The target is Mini-ribonuclease 3 from Eubacteriales.

Target sequence: MLADLFDTPLSPTHAAQFSPLALAFIGDAVYELLARGQVLAGGSAPVGKLHHRTVGFVRADAQAQAAHVLLPLLDEAEIAVLRRGRNANTAHVAKHADPIDYRYATGLEALFGYLYLTGRTDRLRQLFALIIKEKEAAAGTT

Starting minibinder: MSEEEELDYEIERYREYLREVEKREASEEQVKELRRLTKALKKRLEEAYENGKEGLYEKLYRFLEELDEVIFDKRVELGRQRQ

Predicted starting complex, target first:
């Protein structure tokens, strides 16, 4: 099954051949998986509550904030992927009240998709941990 | 002056400000100031969208793209400074 064969990562060159929207396509699933894993780490709860907590990670404004937090910490290849994803979705978001957030959410998902496809799982974990840390710091600030 | 003409004048003043900002080394204070402007303009964009004012919406969105590109580059520059 091809879906369970991502144990052979793509080169950065091959991964870059995907469109930014295709990278965001797989990145959406990657980010959701990480978010759900984090939600479950917080303990057992009714499934409806788990879904509600997951929305707090995956909704566009939360992903946009995560992208802003990560951006100064990214290397050149990562910056390029995030920028490409942010810039790819302009036509689809122009009819929203806050199109900039949706663009950044796409950029973040493209970045996570790129890192997944290139086998950078330690980097994915590192970046997601920074997002969690910032999210917890914001929740504790008065 | 029409609402759109007033916005054109206002945007040109903001562009002048952005040109000065781009000449300076990135700082956290600078990014915070740019983000405050973004927040204010996003509120106006939302109002234009809700009220069906397509001309205002288009002008605000295009300038928000310009502003966001400056902020993006400033955040990248800050990361390089902190290394």
């Amino acid at each position: 099954m091809l879906a369970d064969l991502f144990d052979t990562p793509l080169s950065p060159t091959h991964a870059a051949q995907f469109s930014p929207l295709a990278l965001a396509f797989i990145g959406d699933a990657v980010y959701e998986l990480l978010a759900r894993g984090q939600v479950l780490a917080g303990g057992s709860a009714p499934v409806g509550k788990l879904h509600h907590r997951t929305v707090g990670f995956v909704r566009a404004d939360a992903q946009a904030q995560a992208a802003h937090v990560l951006l100064p910490l990214l290397d050149e290849a990562e910056i390029a992927v995030l920028r490409r994803g942010r810039n790819a979705n302009t036509a689809h978001v122009a009819k929203h009240a806050d199109p900039i957030d949706y663009r950044y959410a796409t950029g973040l998902e493209a970045l996570f998709g790129y890192l997944y496809l290139t086998g950078r799982t330690d980097r994915l974990r590192q970046l997601f941990a920074l997002i969690i840390k910032e999210k917890e710091a914001a929740a504790g600030t008065t | 002056m029409s609402e759109e003409e007033e916005l054109d004048y206002e945007i040109e003043r903001y562009r002048e400000y952005l040109r000065e900002v781009e000449k300076r080394e990135a700082s956290e204070e600078q990014v915070k100031e740019l983000r405050r402007l973004t927040k204010a303009l996003k509120k106006r964009l939302e109002e234009a969208y809700e009220n069906g004012k397509e001309g205002l919406y288009e002008k605000l969105y295009r300038f928000l793209e310009e502003l966001d590109e400056v902020i993006f580059d400033k955040r990248v520059e800050l990361g390089r400074q902190r290394q």

All structures and effects of sequence changes described here are computed predictions, not measurements.

The first mutant gives the binder glutamine in place of Glu69, glutamate in place of Phe72 and tyrosine in place of Arg80. It is expected to be a far weaker binder. Originally, on binder helix 3, Phe72 rests against target Leu71, Ile79, Leu82, Arg83, Arg86 and Tyr104, Glu69 pairs with those arginines, and Arg80 with target Glu76. The mutant cannot be placed reliably, so its contacts are unknown.

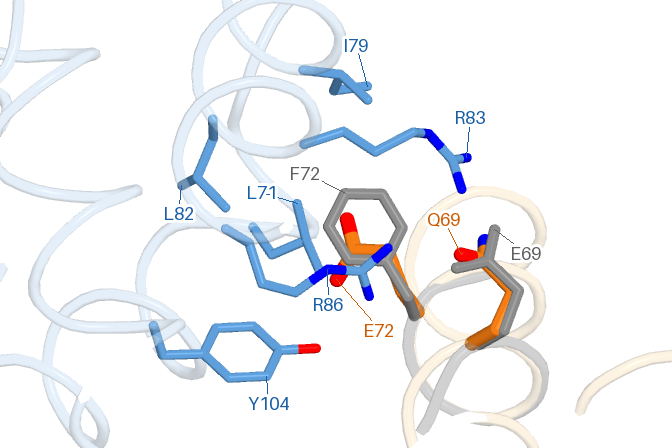
Glu72 and Gln69 overlaid on the earlier pose near target Leu71, Ile79, Arg83 and Arg86, with old side chains gray, new ones orange and target residues blue. Here and below, any dashes link polar atoms that lie close in one sampled model; only those that persist from model to model count as bonds in the text.

Glutamine in place of Tyr49, with histidine in place of both Asp73 and Arg75, is expected to hurt. On helix 2, Gln49 loses the tyrosine's hydrogen bond to the backbone of target Lys95 and most of its packing along that loop. His73 gives up a salt bridge to target Arg83, while His75 keeps a hydrogen bond to target His68. Either loss could matter.

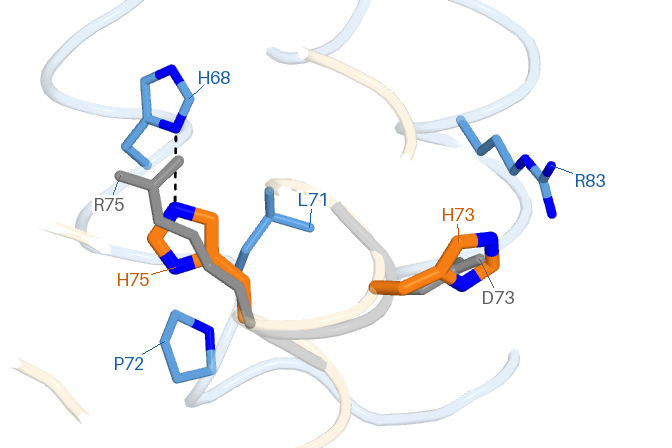
His75 and His73 with target His68, Leu71, Pro72 and Arg83.

Methionine in place of Phe72 and glutamine in place of Arg75 are also expected to weaken the starting design. Gln75 still meets target His68 and Leu71, but Met72 misses target Ile79, Leu82 and Tyr104, and binder Asp68 loses its salt bridge to target Arg86. A flexible chain may fill this site less well than a ring.

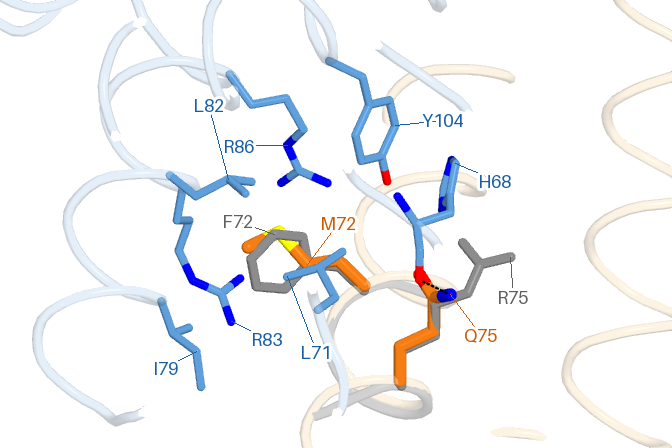
Met72 and Gln75 with target His68, Leu71, Ile79, Arg86 and Tyr104.

Leucine in place of Tyr61 is expected to help, making this the best design so far. Both side chains lie against target Pro99 from helix 3. A compact hydrophobic group may suit that nonpolar ring better, though the contacts show no clear cause.

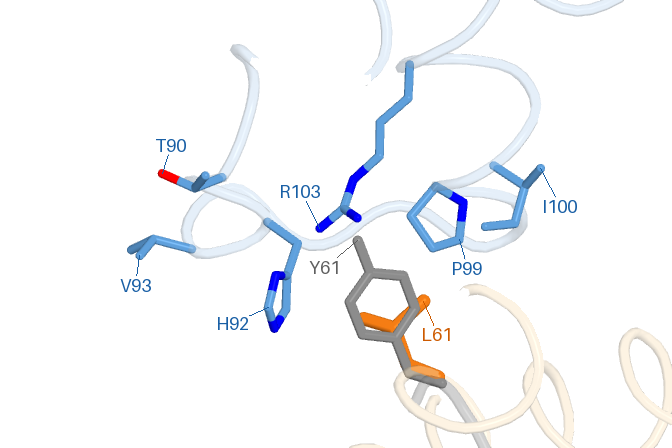
Leu61 near target Val93, Pro99 and Ile100.

With Leu61 retained, methionine in place of both Asp68 and Arg75 is expected to give a weaker binder. Met68 trades a salt bridge to target Arg86 and a hydrogen bond to target Tyr104 for packing. Met75 reaches target Pro72 but loses the hydrogen bond to target His68. Nonpolar contact apparently fails to repay these losses.

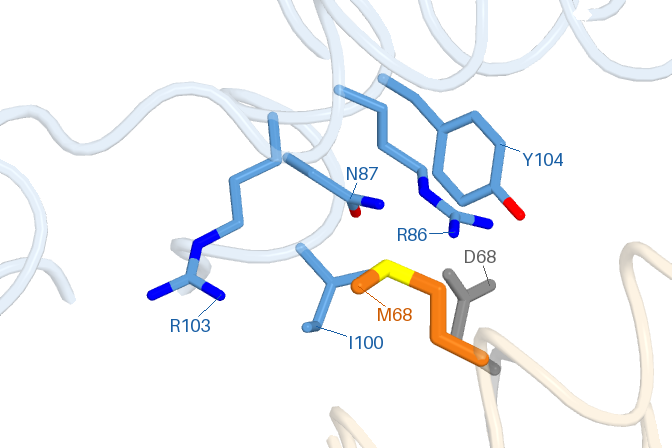
Met68 near target Arg86, Ile100 and Tyr104.

The next mutant has histidine in place of Arg35, lysine in place of Glu46 and tyrosine in place of Arg75. It is expected to be a stronger binder, and all three replacements are kept. His35 settles against target His68, whereas the arginine only grazed target Gln65. Tyr75 loses the hydrogen bond to target His68 but covers that residue, Leu71 and now Pro72. Position 46 still just brushes target Ala97. Ring packing may explain the gain, but no single replacement can be credited.

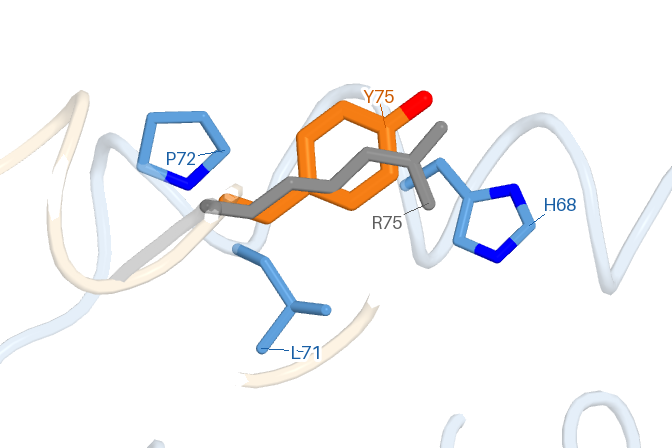
Tyr75 with target His68, Leu71 and Pro72.

Arginine in place of Glu69 is expected to hurt. The glutamate forms salt bridges with target Arg83 and Arg86, while the new arginine finds no lasting partner. This positive patch seems to need an opposite charge facing it.

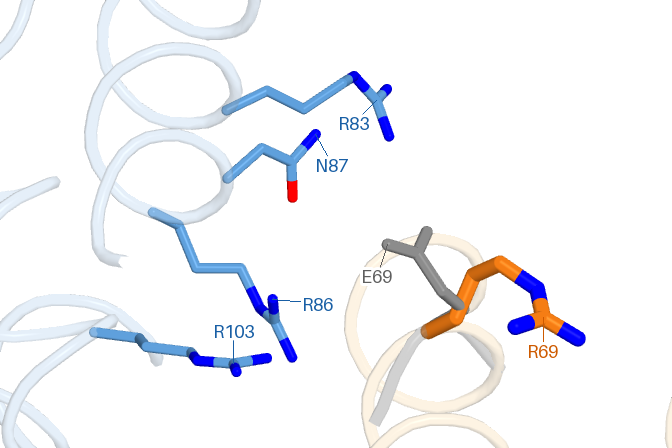
Arg69 near target Arg83, Arg86 and Arg103.

With arginine in place of Lys46, predicted binding is essentially unchanged, and lysine stays. Arg46 lies more fully against target Ala97 and adds a salt bridge to target Asp98. An extra ion pair need not pay, perhaps because water already serves both charges well.

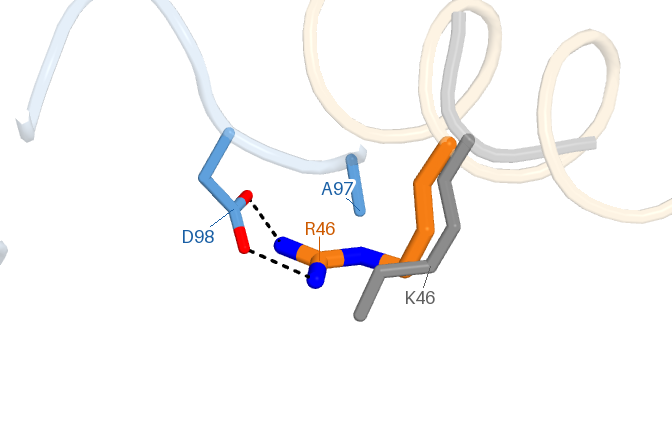
Arg46 with target Ala97 and Asp98.

Threonine in place of Asp68 is expected to make a weaker binder. Thr68 touches target Ile100 and Tyr104, and its backbone hydrogen-bonds to the latter, but the salt bridge to target Arg86 is gone. Methionine here lost the same bridge, which suggests that the charge matters.

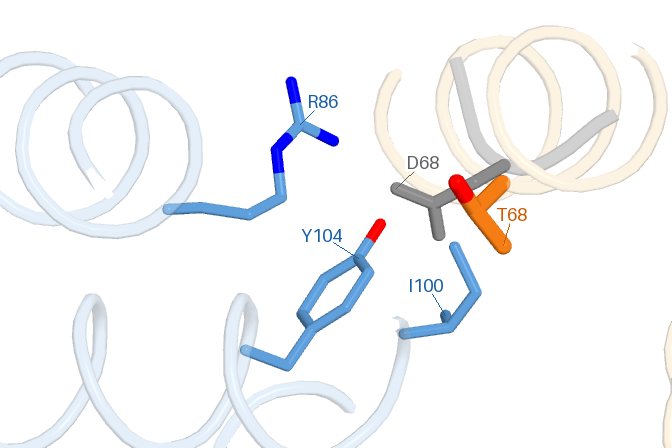
Thr68 with target Arg86, Ile100 and Tyr104.

Aspartate in place of Phe72, together with glutamine in place of Tyr75, is expected to hurt badly. Asp72 pairs with target Arg83 and Arg86, but the ring's broad packing disappears, as does binder Glu69's bridge to Arg83. Gln75 hydrogen-bonds to target His68 but leaves target Pro72. Even beside arginines, charge seems a poor substitute for aromatic packing.

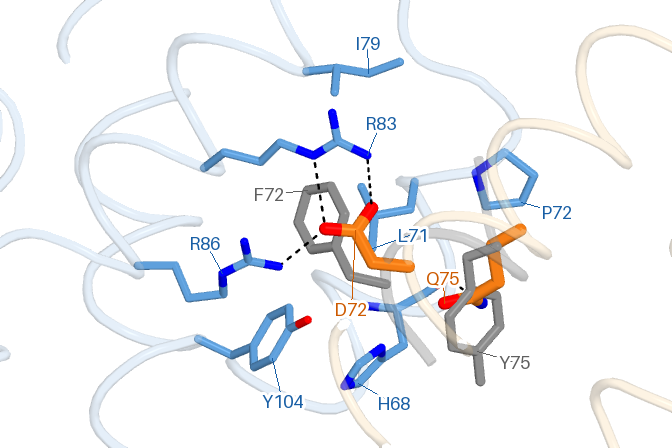
Asp72 and Gln75 with target His68, Leu71, Arg83 and Arg86.

When aspartate in place of Phe72 comes with glutamate in place of Arg80, a far weaker binder is again expected. No dependable bound arrangement emerges. Besides removing the ring, this mutant puts an acid where Arg80 paired with target Glu76, which may add repulsion.

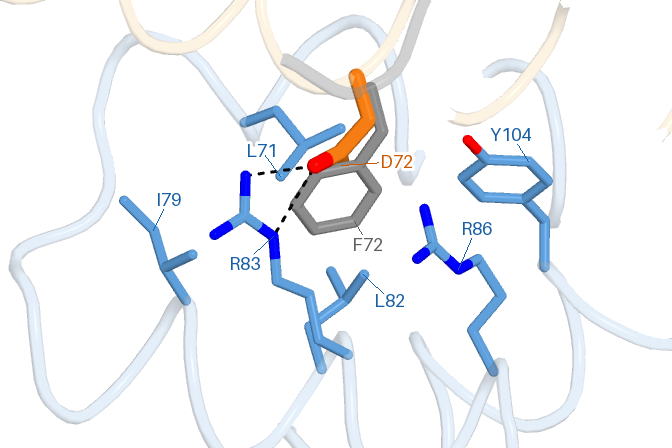
Asp72 with target Leu71, Ile79, Leu82, Arg83, Arg86 and Tyr104.

Tyrosine in place of Leu64 is expected to make little difference, so leucine remains. Either helix 3 side chain leans on target Ile100, and the larger ring finds no new partner, while binder Lys42 loses its contact with that isoleucine.

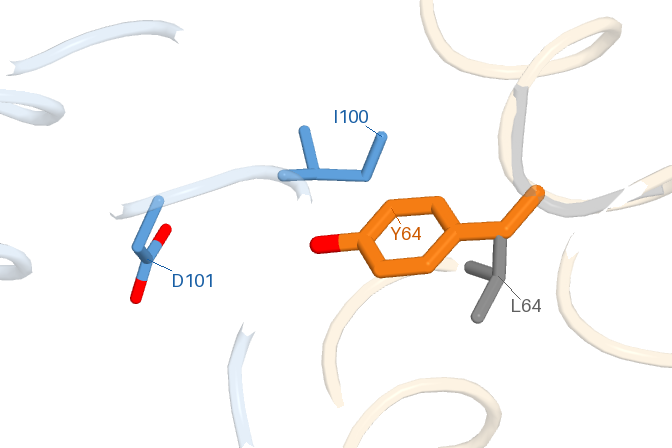
Tyr64 near target Ile100 and Asp101.

Histidine in place of Leu37 plus isoleucine in place of Glu65 is expected to help, and both enter the best design so far. Position 37, on helix 2, makes no consistent target contact before or after. Ile65 exchanges a salt bridge with target Arg103 for packing against it. Arginine's hydrocarbon stem can accommodate a nonpolar neighbour, a plausible explanation, although neither replacement is tested alone.

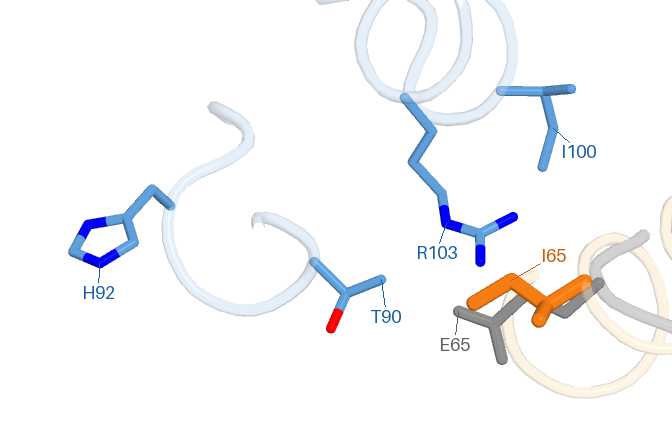
Ile65 near target Thr90, His92, Ile100 and Arg103.

Lysine in place of Phe72 is expected to hurt severely, and this mutant has no trustworthy placement on the target. Here the loss belongs to position 72 alone. Lysine probably both sacrifices the ring's packing and brings positive charge too near target Arg83 and Arg86.

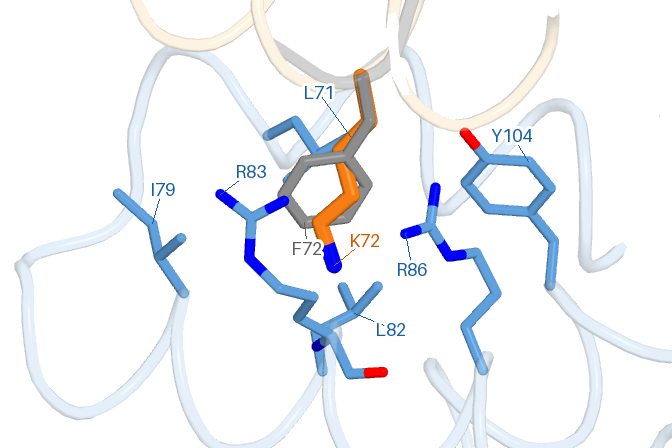
Lys72 overlaid on the earlier pose among target Leu71, Ile79, Arg83, Arg86 and Tyr104.

Arginine in place of Glu33, methionine in place of His35 and glutamate in place of Lys46 are expected to yield a weaker binder. Of these helix 2 residues, only His35 touches the target in the best design so far, lightly at His68, and none does so steadily afterwards. Binder Tyr49 also slips off target His96. These small changes do not clearly explain the result.

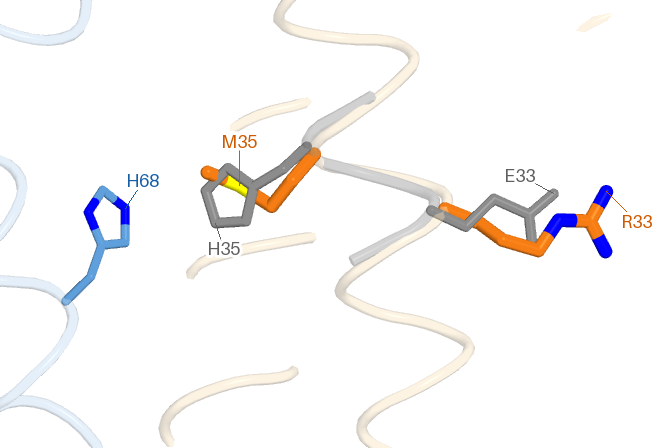
Met35 and Arg33 with target His68.

With proline in place of Leu61 and phenylalanine in place of Tyr75, a much weaker binder is expected. Pro61 still meets target Pro99 and adds target Val93, but Phe75 keeps only target Leu71, losing His68 and Pro72. Proline lacks the backbone hydrogen that a helix needs and may distort helix 3, though the two effects cannot be separated.

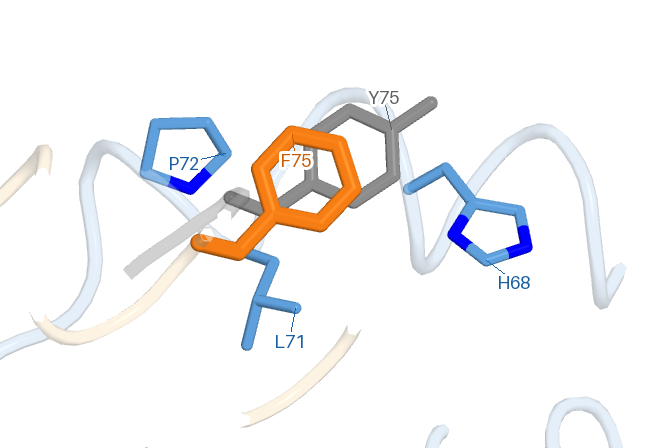
Phe75 with target His68, Leu71 and Pro72.

The best design overall carries His35, His37, Lys46, Leu61, Ile65 and Tyr75, and is expected to be a far stronger binder than the start.

Final sequence: MSEEEELDYEIERYREYLREVEKREASEEQVKELHRHTKALKKRLKEAYENGKEGLYEKLLRFLIELDEVIFDKYVELGRQRQ

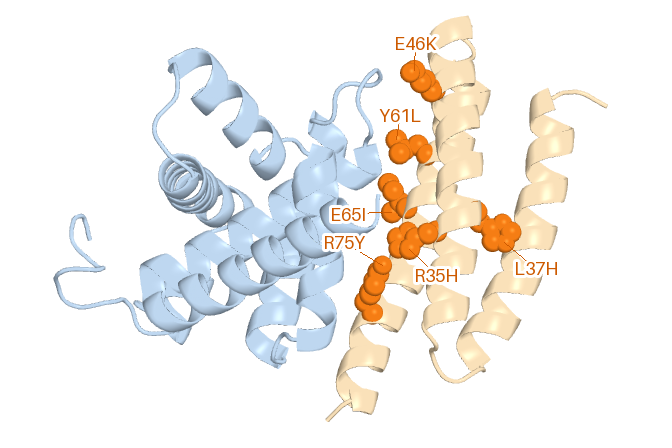
The final complex, with the target pale blue, the binder pale orange and side chains that differ from the start as orange spheres.

The predictions favor an interface carried mainly by binder helix 3, with phenylalanine at 72 spanning the target surface around Leu71, Ile79, Leu82 and Tyr104. They favor acids beside it, Asp68 and Glu69, facing the target's Arg83 and Arg86 patch. Binder Asp73 and Arg80 keep salt bridges to target Arg83 and Glu76, though neither is tested alone. Leucine is preferred to tyrosine at 61, against target Pro99, while isoleucine at 65 and tyrosine at 75 have support only in combination with other replacements. From helix 2, Lys42 pairs with target Asp98 and Asp101, and Leu45 and Tyr49 supply packing. The predictions argue against a charged residue at 72, removing the acid at 68, reversing the charge at 69 and, probably, proline within helix 3.